# Editing a nanobody against a Thermosynechococcus DUF4351 protein

Target, from a DUF4351 domain-containing protein of Thermosynechococcus: AREEGLQQGLQQGLQQGLQQGLQQGLQEGEVLVVLRLLRRRFGSVPRELEECIRHLSPNQIEALAEALLDFTDLEEVFAWLNRSA

Starting nanobody (VHH): QVQLVESGGGLVQPGGSLRLSCAASGFTGYIAFIGWYRQAPGKQRELVARFLMNVAIEYADSVKGRFTISGDNAKNTVYLQMNSLKPEDTAVYYCNAAAVTRSRLYEVEEYWGQGTQVTVSS

The site was largely helical, with target Glu48, Glu51, Cys52 and His55 on one stretch and Leu74, Glu75, Phe78, Leu81 and Asn82 on another. It mixed acidic and hydrophobic side chains, and all three of the nanobody's binding loops (CDRs) reached it. Residues are numbered sequentially along each chain, without an antibody numbering scheme.

None of these nanobodies was made or assayed, so every structure and outcome is a prediction. Each mutant was built from and compared with the working design, the best one up to that point.

1. Against the working design, the L105A mutant tied on predicted affinity. In CDR3, Leu105 had rested against target Glu75. The alanine mutant could not be placed reliably on the target, but the tie suggested that the leucine's bulk added little at this stage. Leu105 stayed.

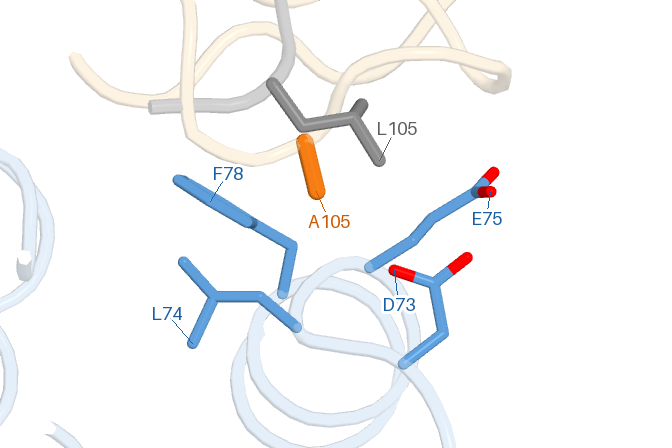
L105A is shown near target Leu74, Glu75 and Phe78, with the old side chain gray, the new one orange and target residues blue. These views use one predicted model apiece and draw its polar contacts as dashes; the text follows the consensus of the predictions, so the two can differ.

2. For binding to the target, A56F was predicted to be harmful. Ala56 in CDR2 had set its methyl group against target His55. The mutant gave no dependable model of the complex, though a phenyl ring may have been too large for that space. The edit was dropped.

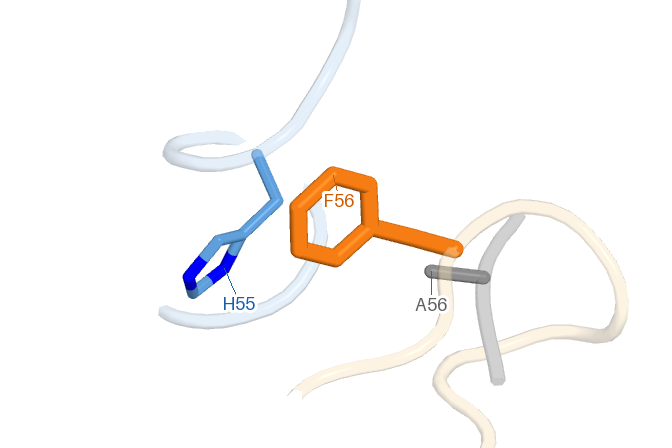
A56F is shown beside target His55.

3. N54I on the binder sent predicted binding down. Asn54 in CDR2 had touched target Asn82 and hydrogen-bonded to its backbone. The mutant's placement was uncertain, but an isoleucine side chain cannot form that bond, which plausibly explained the loss. Asn54 was retained.

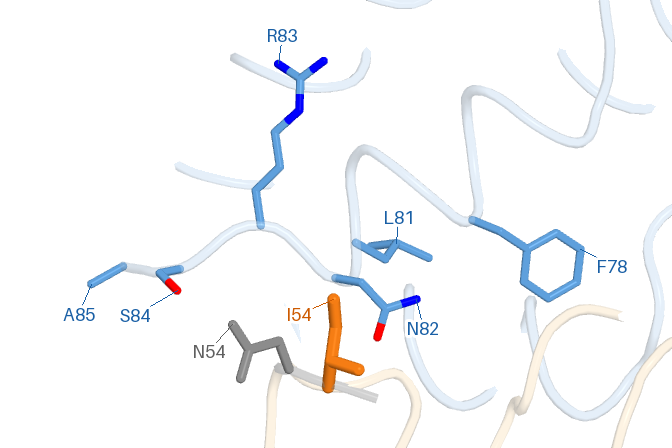
N54I is overlaid on the earlier design's pose, near target Leu81, Asn82 and Arg83.

4. Y30W/E109D seemed to enhance predicted affinity. Tyr30 in CDR1 had hydrogen-bonded to target Glu75 and lain against Glu75 and Phe78. The larger tryptophan lacked the bond in this model but extended the packing to Ala79 and Asn82. Position 109 in CDR3 made no lasting target contact as either glutamate or aspartate. The wider packing offered an explanation, but the edits arrived together and neither could take sole credit. Both entered the working design.

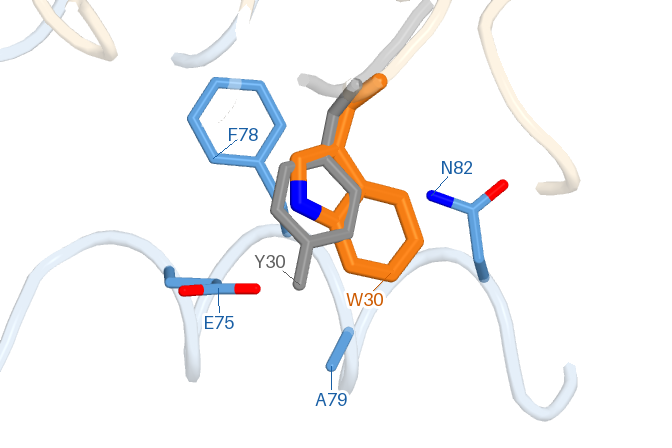
Y30W is shown with target Glu75, Phe78, Ala79 and Asn82.

5. Mutant L52F/A56G, modelled against the target, showed a large loss in affinity. Leu52 in CDR2 had nestled among target Glu51, Cys52 and His55, with binder Ala56 also touching His55. No trustworthy arrangement emerged for the mutant. A rigid ring might have crowded the leucine's niche, while glycine might have loosened the loop. Neither edit was kept.

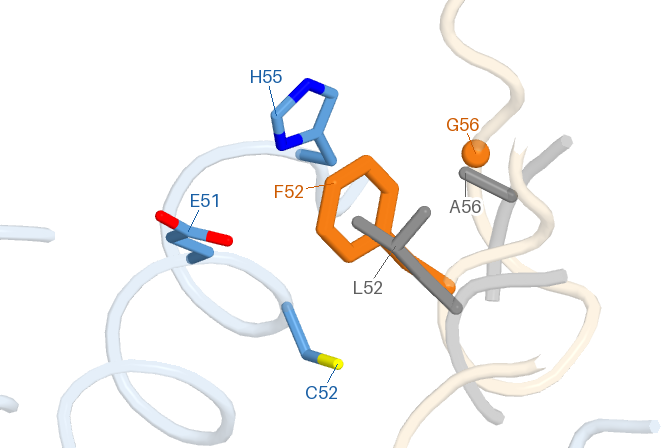
L52F/A56G is shown with target Glu51, Cys52 and His55.

6. It appeared that F33G left computed affinity far lower. Phe33 in CDR1 had lain across target Glu48 and Glu51, a reminder that glutamates offer carbon stems to pack against as well as charge. The new contacts could not be established, but glycine removed the whole ring and presumably that packing with it. Phe33 stayed.

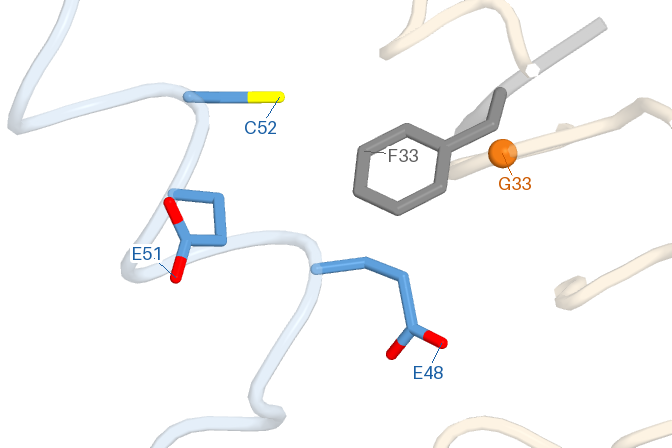
F33G is shown with target Glu48, Glu51 and Cys52.

7. Against the working design, the L52A mutant lost on predicted affinity. Its position on the target was unresolved, but alanine was probably too short to fill the space that leucine had occupied among target Glu51, Cys52 and His55. The working design kept Leu52.

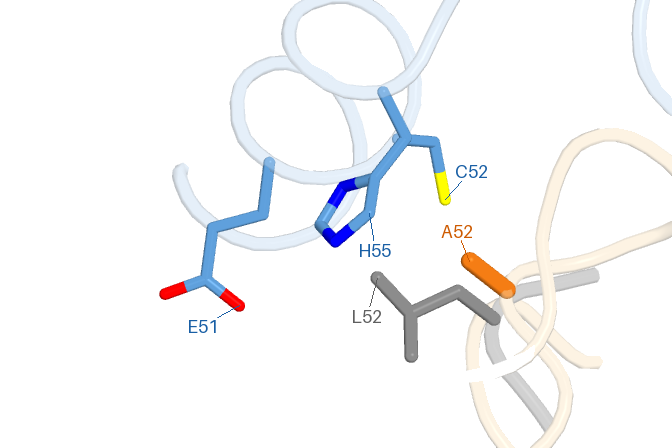
L52A is shown with target Glu51, Cys52 and His55.

8. For binding to the target, L52V/R102I was computed to be very harmful. Valine shortened the side chain facing target Glu51, Cys52 and His55, while isoleucine removed the charge with which CDR3 Arg102 had formed a salt bridge to target Glu75. Either change could have mattered, and no reliable structure was available to separate them. Both were discarded.

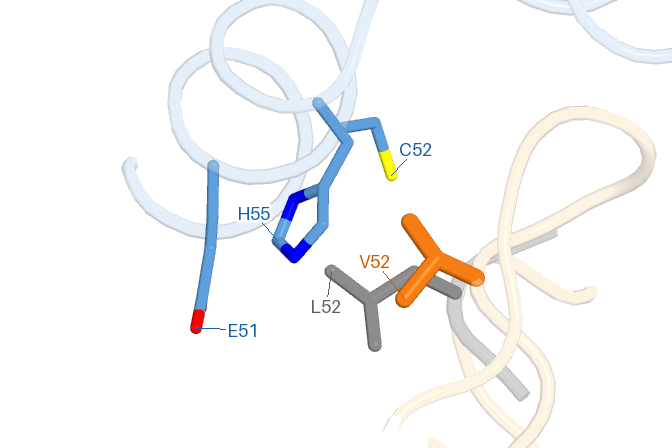
L52V is shown with target Glu51, Cys52 and His55.

9. A98K on the binder sent predicted binding sharply up. Ala98 in CDR3 had only grazed target Glu48, whereas lysine was long enough to lie along it and form a salt bridge. That pairing apparently outweighed the nearby like charge of target Arg47. Elsewhere, binder Trp30 gained a hydrogen bond to target Glu75, and binder Arg102 settled against the same residue. Lys98 was carried forward.

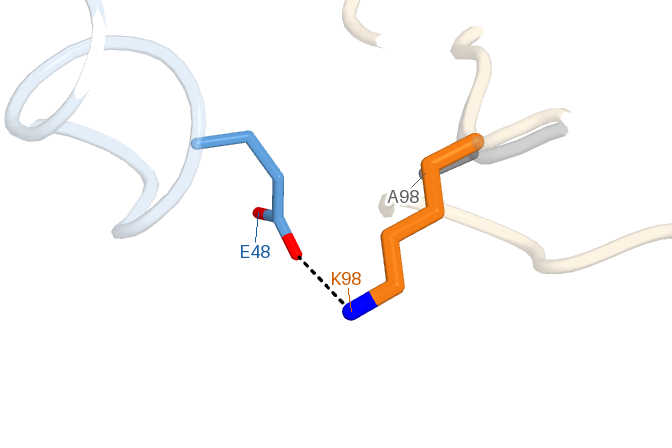
A98K is shown beside target Glu48.

10. A32L seemed to raise modelled affinity. Ala32 in CDR1 had scarcely reached target Glu48 and Cys52. Leucine pressed against Glu48, Leu49 and Phe78, probably filling a partly hydrophobic gap between the two helical stretches. In CDR3, Tyr106 also gained contact with target Val45, and Val108 with target Pro46. Leu32 joined the working design.

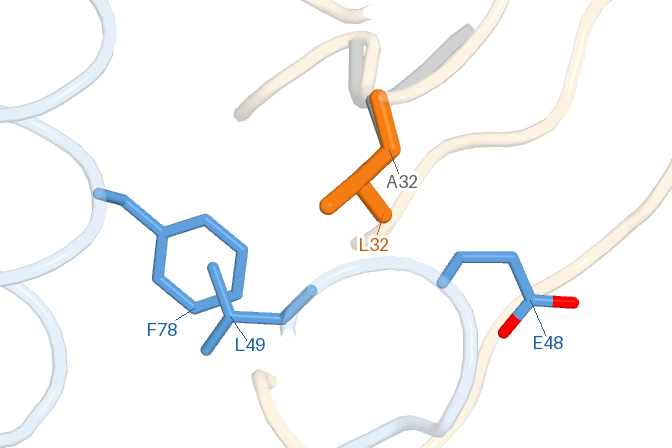
A32L is shown with target Glu48, Leu49 and Phe78.

11. Mutant E58R, modelled against the target, showed essentially no change in affinity. Glu58 in CDR2 had hydrogen-bonded to target His55 while sitting near the like charge of target Glu51. Arginine formed a salt bridge with Glu51 but gave up the His55 bond, and the two effects may have cancelled. Glu58 stayed.

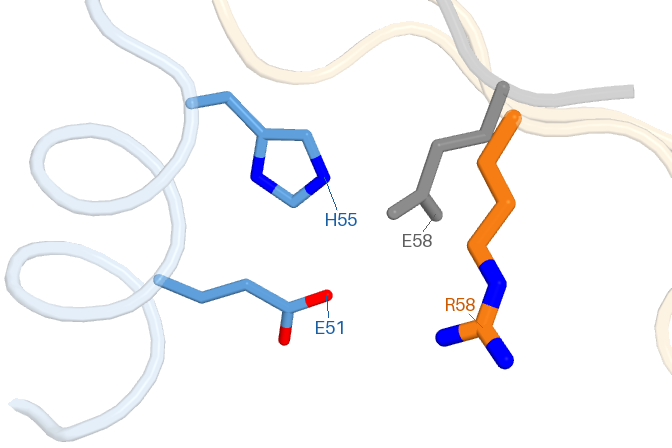
E58R is shown with target Glu51 and His55.

12. It appeared that E58M left predicted affinity about where it was. Methionine only brushed target Glu51 and His55, removing both the charge conflict and the hydrogen bond, perhaps another even trade. Binder Asn54 gained a hydrogen bond to target Asn82, and binder Val55 a contact with target Cys52, without net benefit. The edit was not adopted.

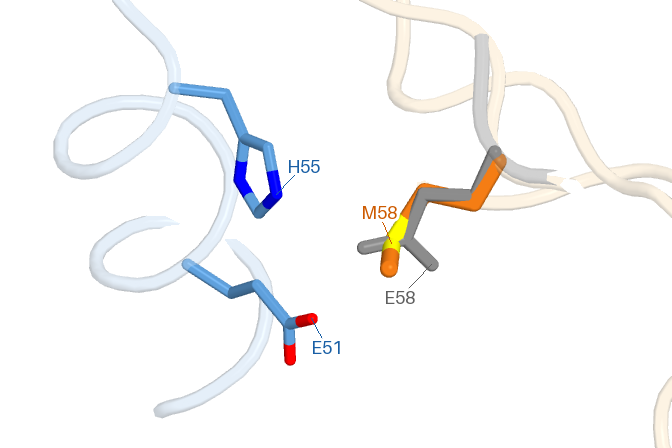
E58M is shown with target Glu51 and His55.

13. Against the working design, the R102H mutant tied on computed affinity. Histidine still lay against target Glu75, with a hydrogen bond replacing arginine's salt bridge. Target Asn82 gained a hydrogen bond from binder Asn54 and lost contact with binder Met53. A polar partner for Glu75 seemed sufficient here, but the working design kept Arg102.

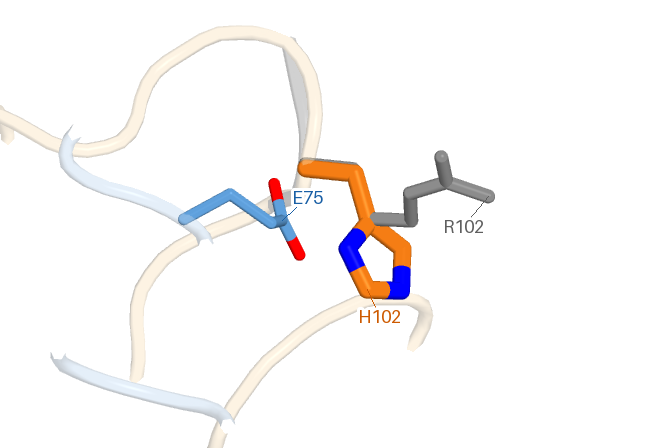
R102H is shown beside target Glu75.

14. For binding to the target, W30Y was predicted to be inconsequential. The restored tyrosine kept the hydrogen bond to target Glu75 and the packing on Glu75 and Phe78, but no longer reached Ala79 or Asn82. Binder Phe33 gained contact with target Cys52, while binder Arg102 lost its packing against Glu75. Tryptophan's extra reach thus looked dispensable in this background, a further reason not to credit it alone for mutant 4. Trp30 remained.

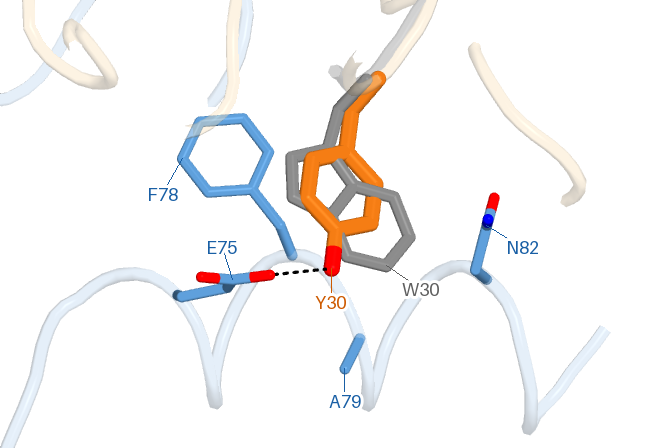
W30Y is shown with target Glu75, Phe78, Ala79 and Asn82.

15. F33L/Y106F seemed to diminish predicted affinity. Leucine at binder position 33 still met target Glu48 but no longer Glu51. Tyr106 in CDR3 had hydrogen-bonded to the backbone of target Phe42 and touched Ser44, Val45 and Leu74. Phenylalanine, lacking the hydroxyl, lost that bond and the Val45 contact, resting on Phe42, Ser44 and Leu74. Each edit removed something, so the blame could not be divided. Both were dropped.

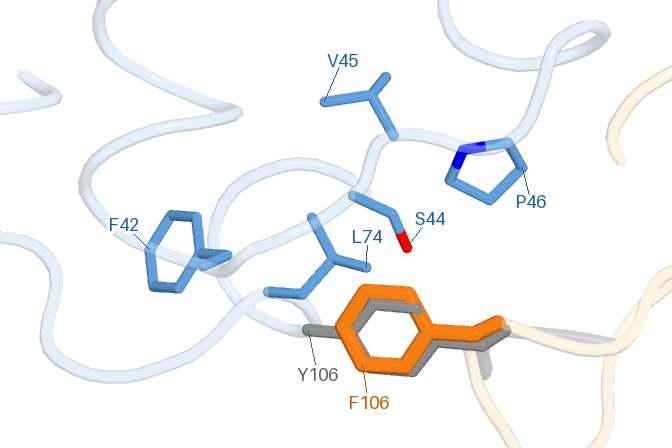
Y106F is shown with target Phe42, Ser44, Val45 and Leu74.

16. A56G seemed to leave modelled affinity intact. Glycine kept little of alanine's contact with target His55. Nearby, binder Val55 exchanged His55 for Cys52, and binder Asn54 gained a hydrogen bond to target Asn82 and contact with Ala85, possibly in compensation. This tolerance pointed to L52F as the likelier cause of the loss in mutant 5, although the background had since changed. Ala56 stayed.

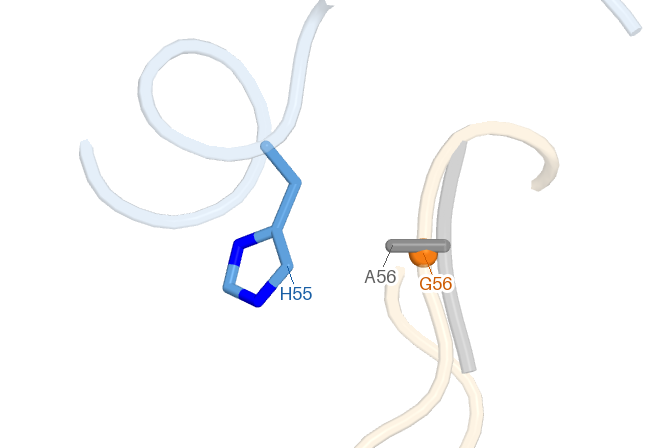
A56G is shown beside target His55.

The best design overall was mutant 10, carrying Y30W/A32L/A98K/E109D. Its predicted binding was far better than that of the starting nanobody, and its interface was modelled with confidence.

Final nanobody: QVQLVESGGGLVQPGGSLRLSCAASGFTGWILFIGWYRQAPGKQRELVARFLMNVAIEYADSVKGRFTISGDNAKNTVYLQMNSLKPEDTAVYYCNAKAVTRSRLYEVDEYWGQGTQVTVSS

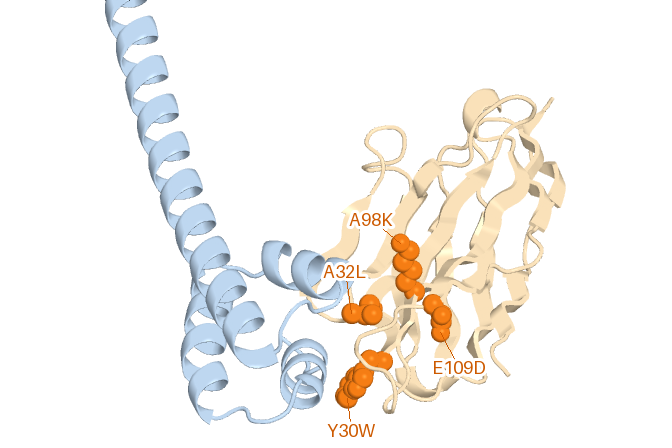
The final complex is shown with the target pale blue, the binder pale orange and the side chains that differ from the start as orange spheres.

Against this target, the predictions favored a binder that paired with the glutamates and filled the hydrophobic space beside them. The clearest gains came from a long, positive lysine at binder position 98, facing target Glu48, and from leucine at 32, reaching target Leu49 and Phe78. They also favored keeping leucine at 52, an aromatic ring at 33 and a hydrogen-bonding asparagine at 54. Tyrosine at 106 looked worth preserving for its bond to the target backbone, though it was only changed as part of a pair.

Around target Glu75 the predictions allowed more choice, accepting tryptophan or tyrosine at binder position 30 and arginine or histidine at 102, all able to donate a hydrogen bond. Position 58 tolerated negative, positive and neutral side chains, while 56 did best with alanine or glycine. The changes to avoid were a bulky ring at 56, isoleucine at 54, removal of the ring at 33, and a smaller side chain at 52, where a larger one was probably unfavorable too.